# Designing a minibinder for a DUF1795 protein

The target is a DUF1795 domain-containing protein from Planctomycetia.

Target sequence: MSASYEKFGVRFLYPENWAVAEEQLNEWPRSVSVQSPTGAYWELQVYPSRMSPVRLTNEVLEAMRQIYTDIESKAVTEDLWSVTAKGYDLDFFCLDFLITCSVRCFRVGSRTCLLTCQAESREFESQQAVFAAITKSLLDNA

Starting binder: MRRKRKRFDSSSSSSSDPIEEQLKKLEQLEEKYEEEKRSGGNGTPIILSRAIRLFRVLIKKLAKKI

The predicted pose of the binder on its target:
């Protein structure tokens, strides 16, 4: 069973039992996330202009390294159906858990999307297909 | 007798709860970012603020597993 999110020019499908959180400030970037009962986290941030995916994701990595300096990172270029995304696959320890985080940035029309998927590594692996399905639904409706 | 597992225990009766320490670190980074923004700093502080939020969410979720 899936649910639908559709606000502020963003539309995607997500599992019905996942919780939605959104930041609807009168400013940019805008953010919406969905989180599984087991802690898998899918977050979309939308920026108001066409930004460099390489530059934006490098700034994200630098920001994360200010918090965890020993993050393992691998640069990724990934063709997602209608777009080519750039970003990183990241691994790091937090509170004795190994965390996997996937960062992807791509442009859609006049906007730039920053997509972050994050979970404890075993949960991340088990939810990869779900993350991909949510992302596909976003891009199908863009 | 070895009832003292000092190592991993939060027997630290102290206020150094690992979750609290991580949240405090994030708060300090956020304060530094806001000060830099007010003083006209050159960075891209919005991205750091978002990274801090992402980790805060993560830490709170992991805390429920503990």
């Amino acid at each position: 069973m899936s649910a639908s999110y559709e606000k502020f020019g963003v539309r995607f499908l997500y599992p019905e039992n996942w919780a939605v959180a959104e930041e609807q400030l009168n400013e940019w970037p805008r953010s919406v996330s969905v989180q599984s009962p087991t802690g898998a986290y899918w977050e979309l941030q939308v920026y108001p202009s066409r930004m460099s995916p390489v530059r934006l994701t490098n700034e994200v990595l630098e920001a994360m390294r200010q918090i965890y300096t020993d993050i393992e990172s691998k640069a990724v270029t990934e063709d997602l159906w209608s777009v080519t995304a750039k970003g990183y696959d990241l691994d790091f320890f937090c509170l004795d858990f190994l965390i996997t985080c996937s960062v992807r940035c791509f442009r859609v029309g006049s906007r730039t999307c920053l997509l972050t998927c994050q979970a404890e590594s075993r949960e991340f692996e088990s939810q990869q297909a779900v993350f991909a399905a949510i992302t596909k639904s976003l891009l199908d409706n863009a | 007798m070895r009832r003292k597992r000092k190592r991993f225990d939060s027997s630290s009766s102290s206020s150094s709860d690992p979750i609290e320490e991580q949240l405090k670190k994030l708060e300090q980074l956020e304060e530094k970012y806001e000060e830099e923004k007010r003083s006209g700093g050159n960075g891209t502080p919005i991205i750091l603020s978002r990274a801090i939020r992402l980790f805060r969410v993560l830490i709170k979720k992991l805390a429920k597993k503990i």

Every structure and binding outcome here is a computed prediction, with no measurement behind it.

## Around target Ile67 and Tyr68

We begin with p.Leu26Tyr + p.Ile59Phe, which is expected to reduce affinity sharply. In the parent, our best design so far, Leu26 of the first helix rests on target Ile67, while Ile59 of the second grazes target Tyr68, Cys94 and Leu95. The variant has no reliable placement on the target. Either ring may be too bulky, and we keep neither.

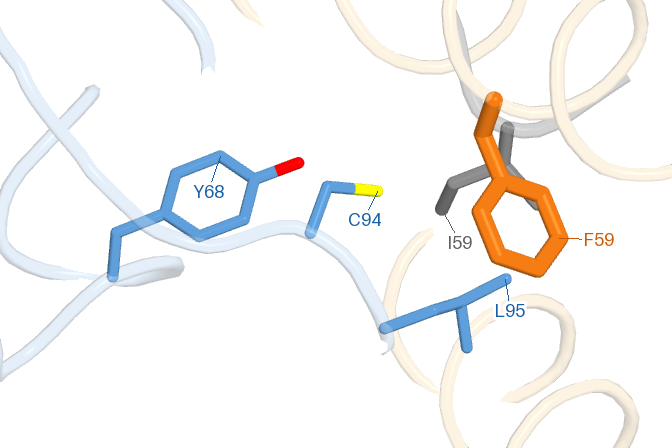
The p.Ile59Phe edit near target Tyr68, Cys94 and Leu95, with the old side chain gray, the new one orange and target residues blue. Dashes in these pictures mark polar contacts in a single prediction; only those that persist from model to model count as bonds in the text.

Next comes p.Ala51Tyr + p.Phe55Leu, expected to leave affinity about unchanged. Both sit in the binder's second helix. Ala51 lies against target Ala63, whereas Tyr51 meets target Cys94 and Leu95. Leu55 retains the phenylalanine's contacts with target Ile67, Tyr68 and Phe92 but loses Met64. The binder now sits differently, so this looks like an alternative fit, and the parent stays.

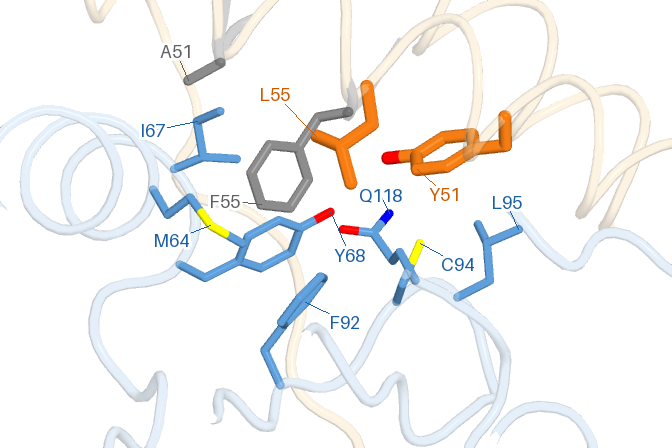
The p.Ala51Tyr + p.Phe55Leu edits among target Met64, Ile67, Tyr68, Phe92, Cys94 and Leu95.

With p.Leu29Tyr + p.Leu48Phe, we expect affinity to fall steeply. The parent's Leu29 touches target Ile67, and its Leu48 touches target Ala63 and Gln66, all on one target helix. With aromatic replacements, no dependable complex emerges. Crowding along that helix is plausible, though we cannot blame either edit alone. Both are dropped.

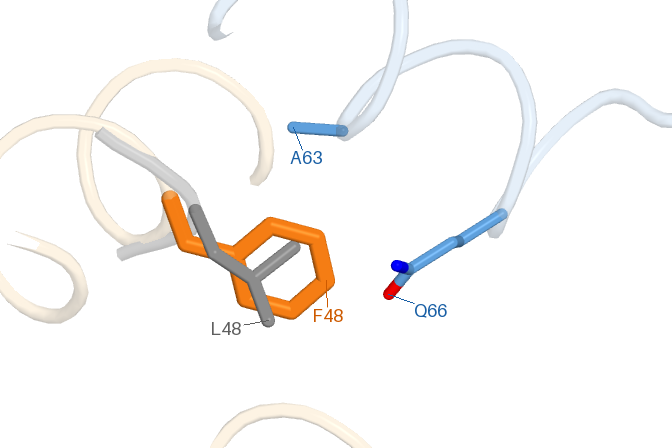
The p.Leu48Phe edit beside target Ala63 and Gln66.

## The target's strands and neighboring helix

The single edit p.Val57His is expected to enhance affinity. Val57, in the binder's second helix, leans on target Tyr41. Histidine keeps that contact and also reaches target Gln35, with a hydrogen bond. A ring that can both pack and bond seems suited to this partly polar surface. Elsewhere, binder Lys32 bonds to target Gln66 and binder Ile66 meets target Leu95, while binder Gln22 and Leu26 release target Tyr68 and Ile67, respectively. This becomes the parent.

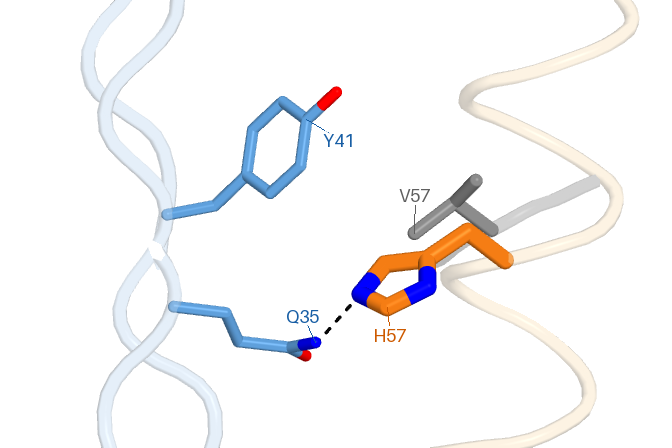
The p.Val57His edit with target Gln35 and Tyr41.

Now take p.Leu29Phe, which is expected to reduce affinity greatly. The binder's leucine sits against target Ile67, and with phenylalanine there the prediction finds no convincing arrangement. This parent may be unable to accommodate the ring, so it keeps Leu29.

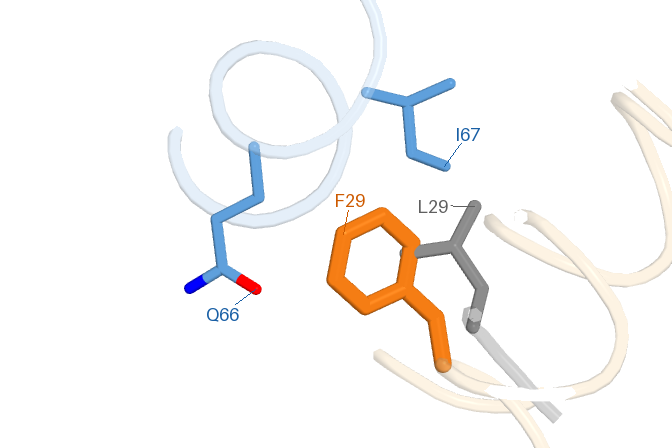
The p.Leu29Phe edit next to target Gln66 and Ile67.

For p.Arg7Glu + p.Leu58Gln, the expectation is reduced affinity. Binder position 7, in the amino-terminal tail, has no lasting target contact either way. Binder Leu58 nestles among target Phe92, Cys94 and Ile99. Glutamine keeps only Cys94 and adds a hydrogen bond to target Gln118. That bond may not repay the lost nonpolar packing here, although the tail edit could contribute too. We set both aside.

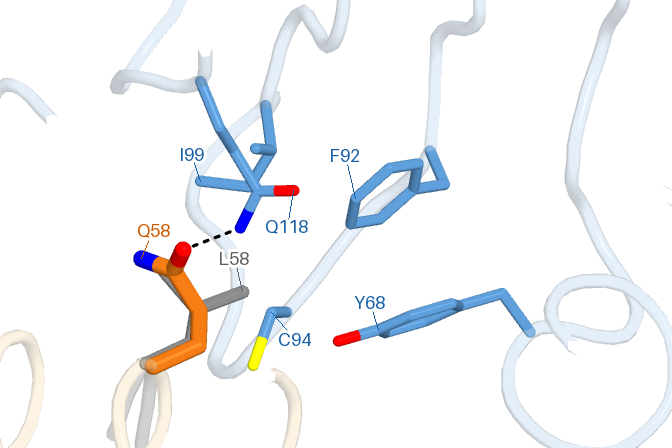
The p.Leu58Gln edit among target Phe92, Cys94, Ile99 and Gln118.

A large drop in affinity is expected from p.Ile47Ala. Near the start of the binder's second helix, Ile47 covers target Leu56, Glu59 and Val60. With alanine the binder shifts: position 47 moves to target Ala63 and Met64, and binder Ile66 leaves target Phe97. In this setting, the larger side chain may help hold the helix in register. The parent is retained.

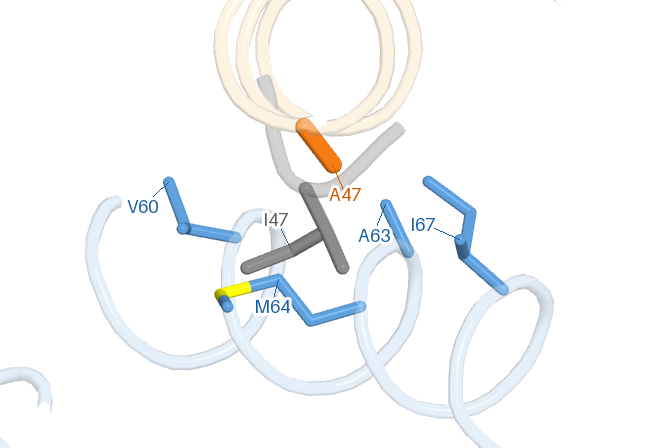
The p.Ile47Ala edit near target Val60, Ala63 and Met64, with the old binder laid onto the new pose.

## The loop at target Leu95 and the patch at Val60

We turn to p.Lys25Phe + p.Leu62Phe, expected to reduce affinity severely. Binder Lys25 both touches target Ile67 and hydrogen-bonds to its backbone; phenylalanine can only touch it. At binder position 62, the ring keeps target Phe97 but trades Cys94 and Leu95 for Ile99 and Glu120. The missing bond, the altered packing or both could be responsible, and neither edit goes forward.

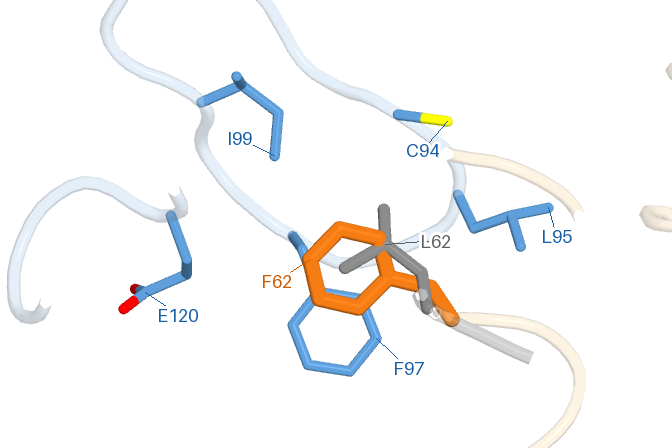
The p.Leu62Phe edit with target Cys94, Leu95, Phe97, Ile99 and Glu120.

The pair p.Pro18Met + p.Ile47Ala is expected to enhance affinity. Binder Ala47 now stays by target Glu59, giving up the isoleucine's contacts with Leu56 and Val60, and binder Ile66 again loses target Phe97. Binder Pro18 only brushes target Leu95, and methionine brushes Asp96 as well. Since we just saw Ala47 alone in this same parent, Met18 makes the difference, yet its faint contacts hardly explain why. Perhaps replacing proline changes how the first helix begins. Both edits enter the parent.

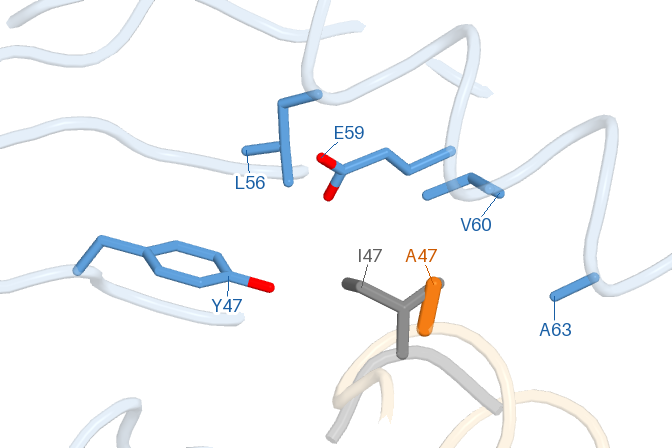
The p.Ile47Ala edit near target Leu56, Glu59 and Val60.

Enhanced affinity is the expectation for p.Leu29Phe + p.Arg50Leu. Binder Phe29 adds target Gln66 to the existing Ile67 contact. Binder Arg50 forms a salt bridge with target Glu43, bonds to Thr116 and touches Leu114; leucine exchanges all that for nonpolar contact with target Val60. Binder Leu54 gains target Met64, Thr116 and a backbone hydrogen bond to Gln118, while binder Arg53 loses its bond to target Tyr41.

Removing the long, charged arginine may let the helix settle closer. But Phe29 was costly in an earlier parent, and positions 18, 47 and 50 all differ now, so we cannot assign the credit. We carry the pair forward.

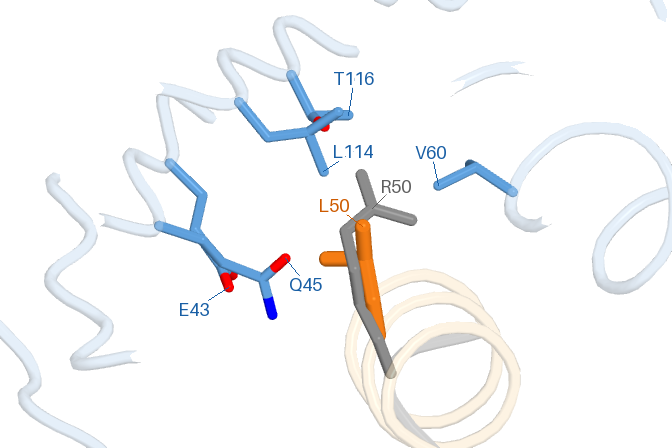
The p.Arg50Leu edit among target Glu43, Val60, Leu114 and Thr116.

## Around target Gly39 and Gln118

With p.Arg5Lys + p.Lys61Tyr, affinity is expected to hold about level. The binder's tail position stays free of steady contact. Binder Lys61 bonds to target Gln35, whereas tyrosine bonds to the backbone of target Thr38 and packs there; both touch target Gly39. Binder His57 meanwhile loses its bond to the Gly39 backbone. The exchanges seem to cancel, and the parent stands.

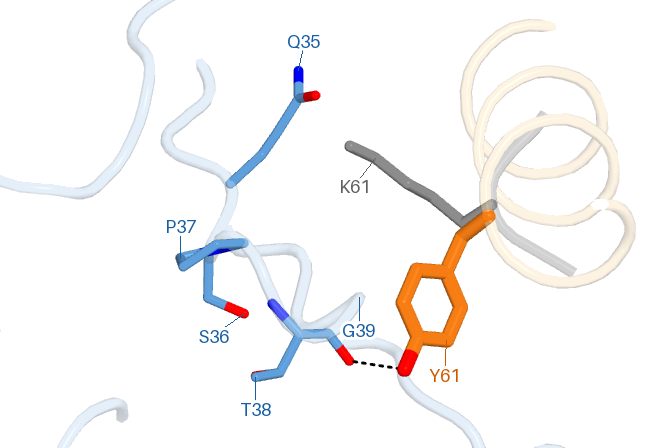
The p.Lys61Tyr edit beside target Gln35, Thr38 and Gly39.

Little change in affinity is expected from p.Arg5Lys + p.Leu58Asn. The tail again makes no steady contact. Binder Asn58 keeps target Cys94, gives up Phe92 and Ile99, and hydrogen-bonds to target Tyr68 and Gln118. Binder Leu62 picks up target Ile99 and binder Lys65 forms a salt bridge with target Glu120, but the backbone bond from binder Leu54 disappears. Shorter than glutamine, asparagine may satisfy its polar groups better here, though the parent also differs from that earlier step. We keep Leu58.

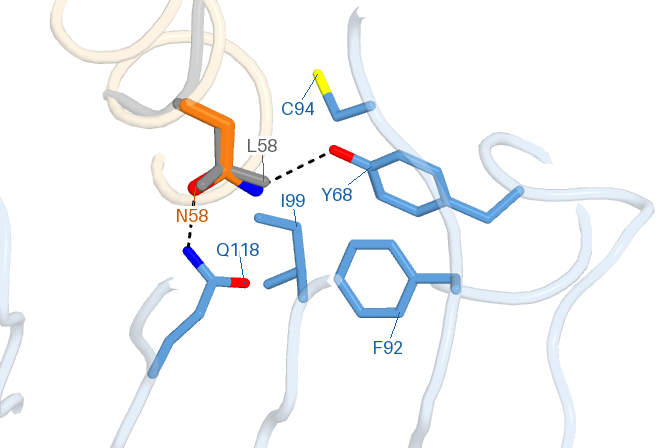
The p.Leu58Asn edit among target Tyr68, Phe92, Cys94, Ile99 and Gln118.

The combination p.Gly41Lys + p.Leu58Asn is expected to leave affinity much as it is. Binder position 41, in the loop between the helices, has no steady target contact before or after. Binder Asn58 repeats its bonds to target Tyr68 and Gln118, while binder Leu54 and Lys61 lose theirs to target Gln118 and Gln35, respectively. The new polar contacts apparently offset the losses without exceeding them, so nothing is adopted.

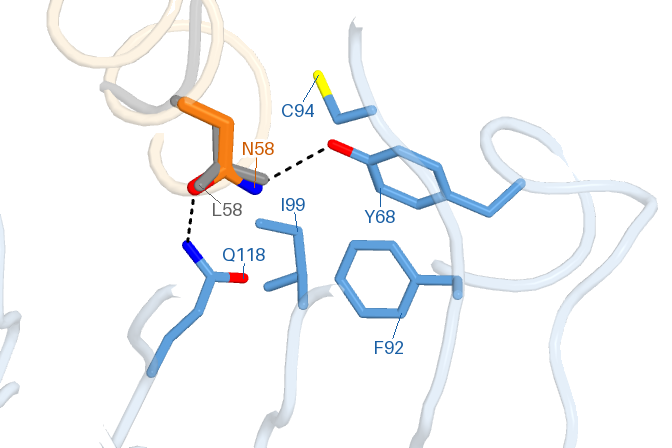
The p.Leu58Asn edit with target Tyr68, Cys94 and Gln118.

For p.Lys4Pro + p.Lys61Tyr, we expect essentially the same affinity. Pro4 brings the binder's previously detached tail against target Phe97. Binder Tyr61 again swaps the bond to target Gln35 for one to the Thr38 backbone, and binder His57 again loses its bond to target Gly39. This edge seems to accept either polar side chain, and the parent remains.

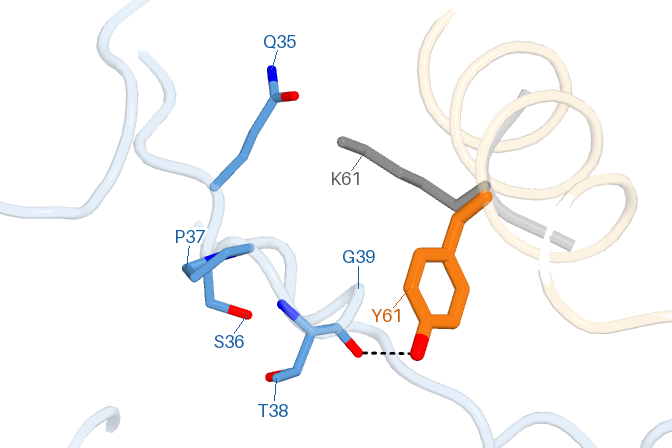
The p.Lys61Tyr edit along target Gln35 through Gly39.

## The binder's loops and second helix

The edit p.Gly43Pro is expected to reduce affinity drastically. Neither residue holds on to the target from this binder loop, yet the binder adopts a different pose. Glycine permits backbone angles that proline forbids, so the loop may need that freedom to position the helices. Gly43 stays.

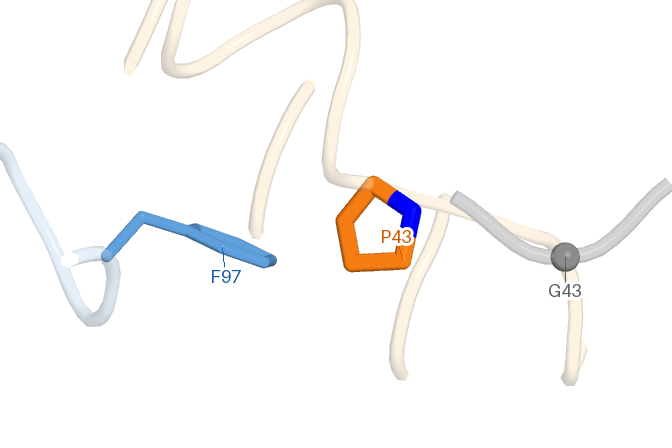
The p.Gly43Pro edit and target Phe97, with the old binder laid onto the new pose.

From p.Leu54Phe we expect a major loss of affinity. Binder Leu54 fits among target Tyr41, Met64, Thr116 and Gln118, with its backbone bonded to Gln118. Phenylalanine yields no trustworthy complex, which suggests that this enclosed site lacks room for a rigid ring. We retain leucine.

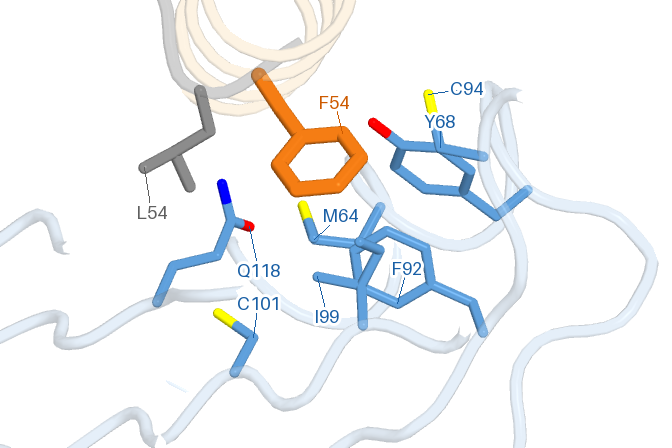
The p.Leu54Phe edit near target Met64, Phe92 and Gln118, with the variant laid onto the earlier design's pose.

Then p.Phe8Thr is expected to make no real difference to affinity. Neither side chain engages the target steadily from the binder's tail, so there is apparently little to lose or gain. The parent is unchanged.

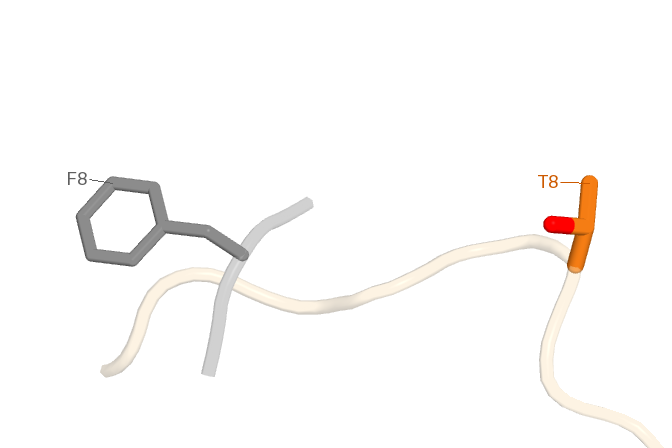
The p.Phe8Thr edit, with the old binder laid onto the new pose and no target residue close enough to draw.

The pair p.Lys4Pro + p.Ile52Val is expected to reduce affinity. This time binder Pro4 finds no steady contact, and binder position 52 only skims target Ile67 with either residue. The contacts do not explain the loss. Pro4 appeared in a neutral step, which casts some suspicion on valine, a smaller residue and a poorer helix former, but it is never tested alone. Both are discarded.

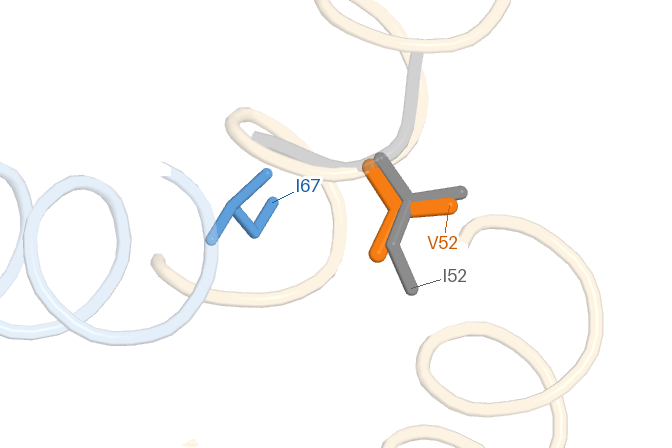
The p.Ile52Val edit beside target Ile67.

## The interface as a whole

The best design carries p.Pro18Met + p.Leu29Phe + p.Ile47Ala + p.Arg50Leu + p.Val57His. It is expected to enhance affinity greatly over the start, and its interface is predicted with confidence.

Final binder: MRRKRKRFDSSSSSSSDMIEEQLKKLEQFEEKYEEEKRSGGNGTPIALSLAIRLFRHLIKKLAKKI

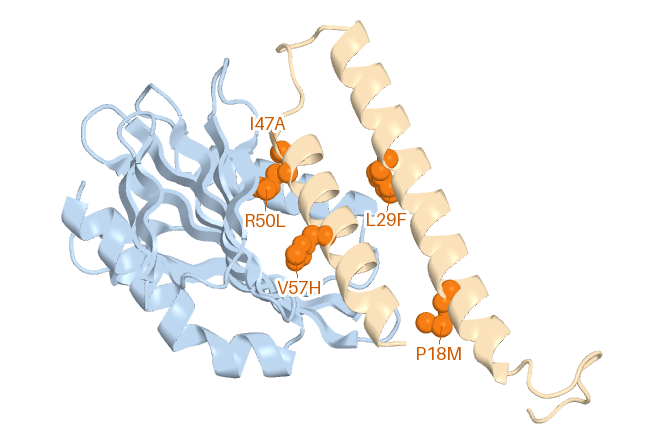
The final complex, with the target pale blue, the binder pale orange and side chains that differ from the start as orange spheres.

So what does this target want? The predictions favor a mostly nonpolar face on the binder's second helix: Leu50 on target Val60, Leu54 between target Tyr41 and Met64, Phe55 on target Ile67 and Tyr68, and Leu58 and Leu62 around target Cys94. Position 58 also accepts asparagine, bonded to target Tyr68 and Gln118, without predicted gain.

At the edges, they favor side chains that can hydrogen-bond: binder His57 toward target Gln35 and Gly39, lysine or tyrosine at binder position 61, and binder Lys25 toward the backbone of target Ile67. Binder Ala47 is favored only alongside Met18, and Phe29 only in the later design with Leu50, so these choices depend on context.

The predictions argue against phenylalanine at binder position 54 and proline at 43. With less certainty, since the edits came in pairs, they also discourage aromatic rings at binder positions 25, 26, 48, 59 and 62, tyrosine at 29, glutamine at 58 and valine at 52.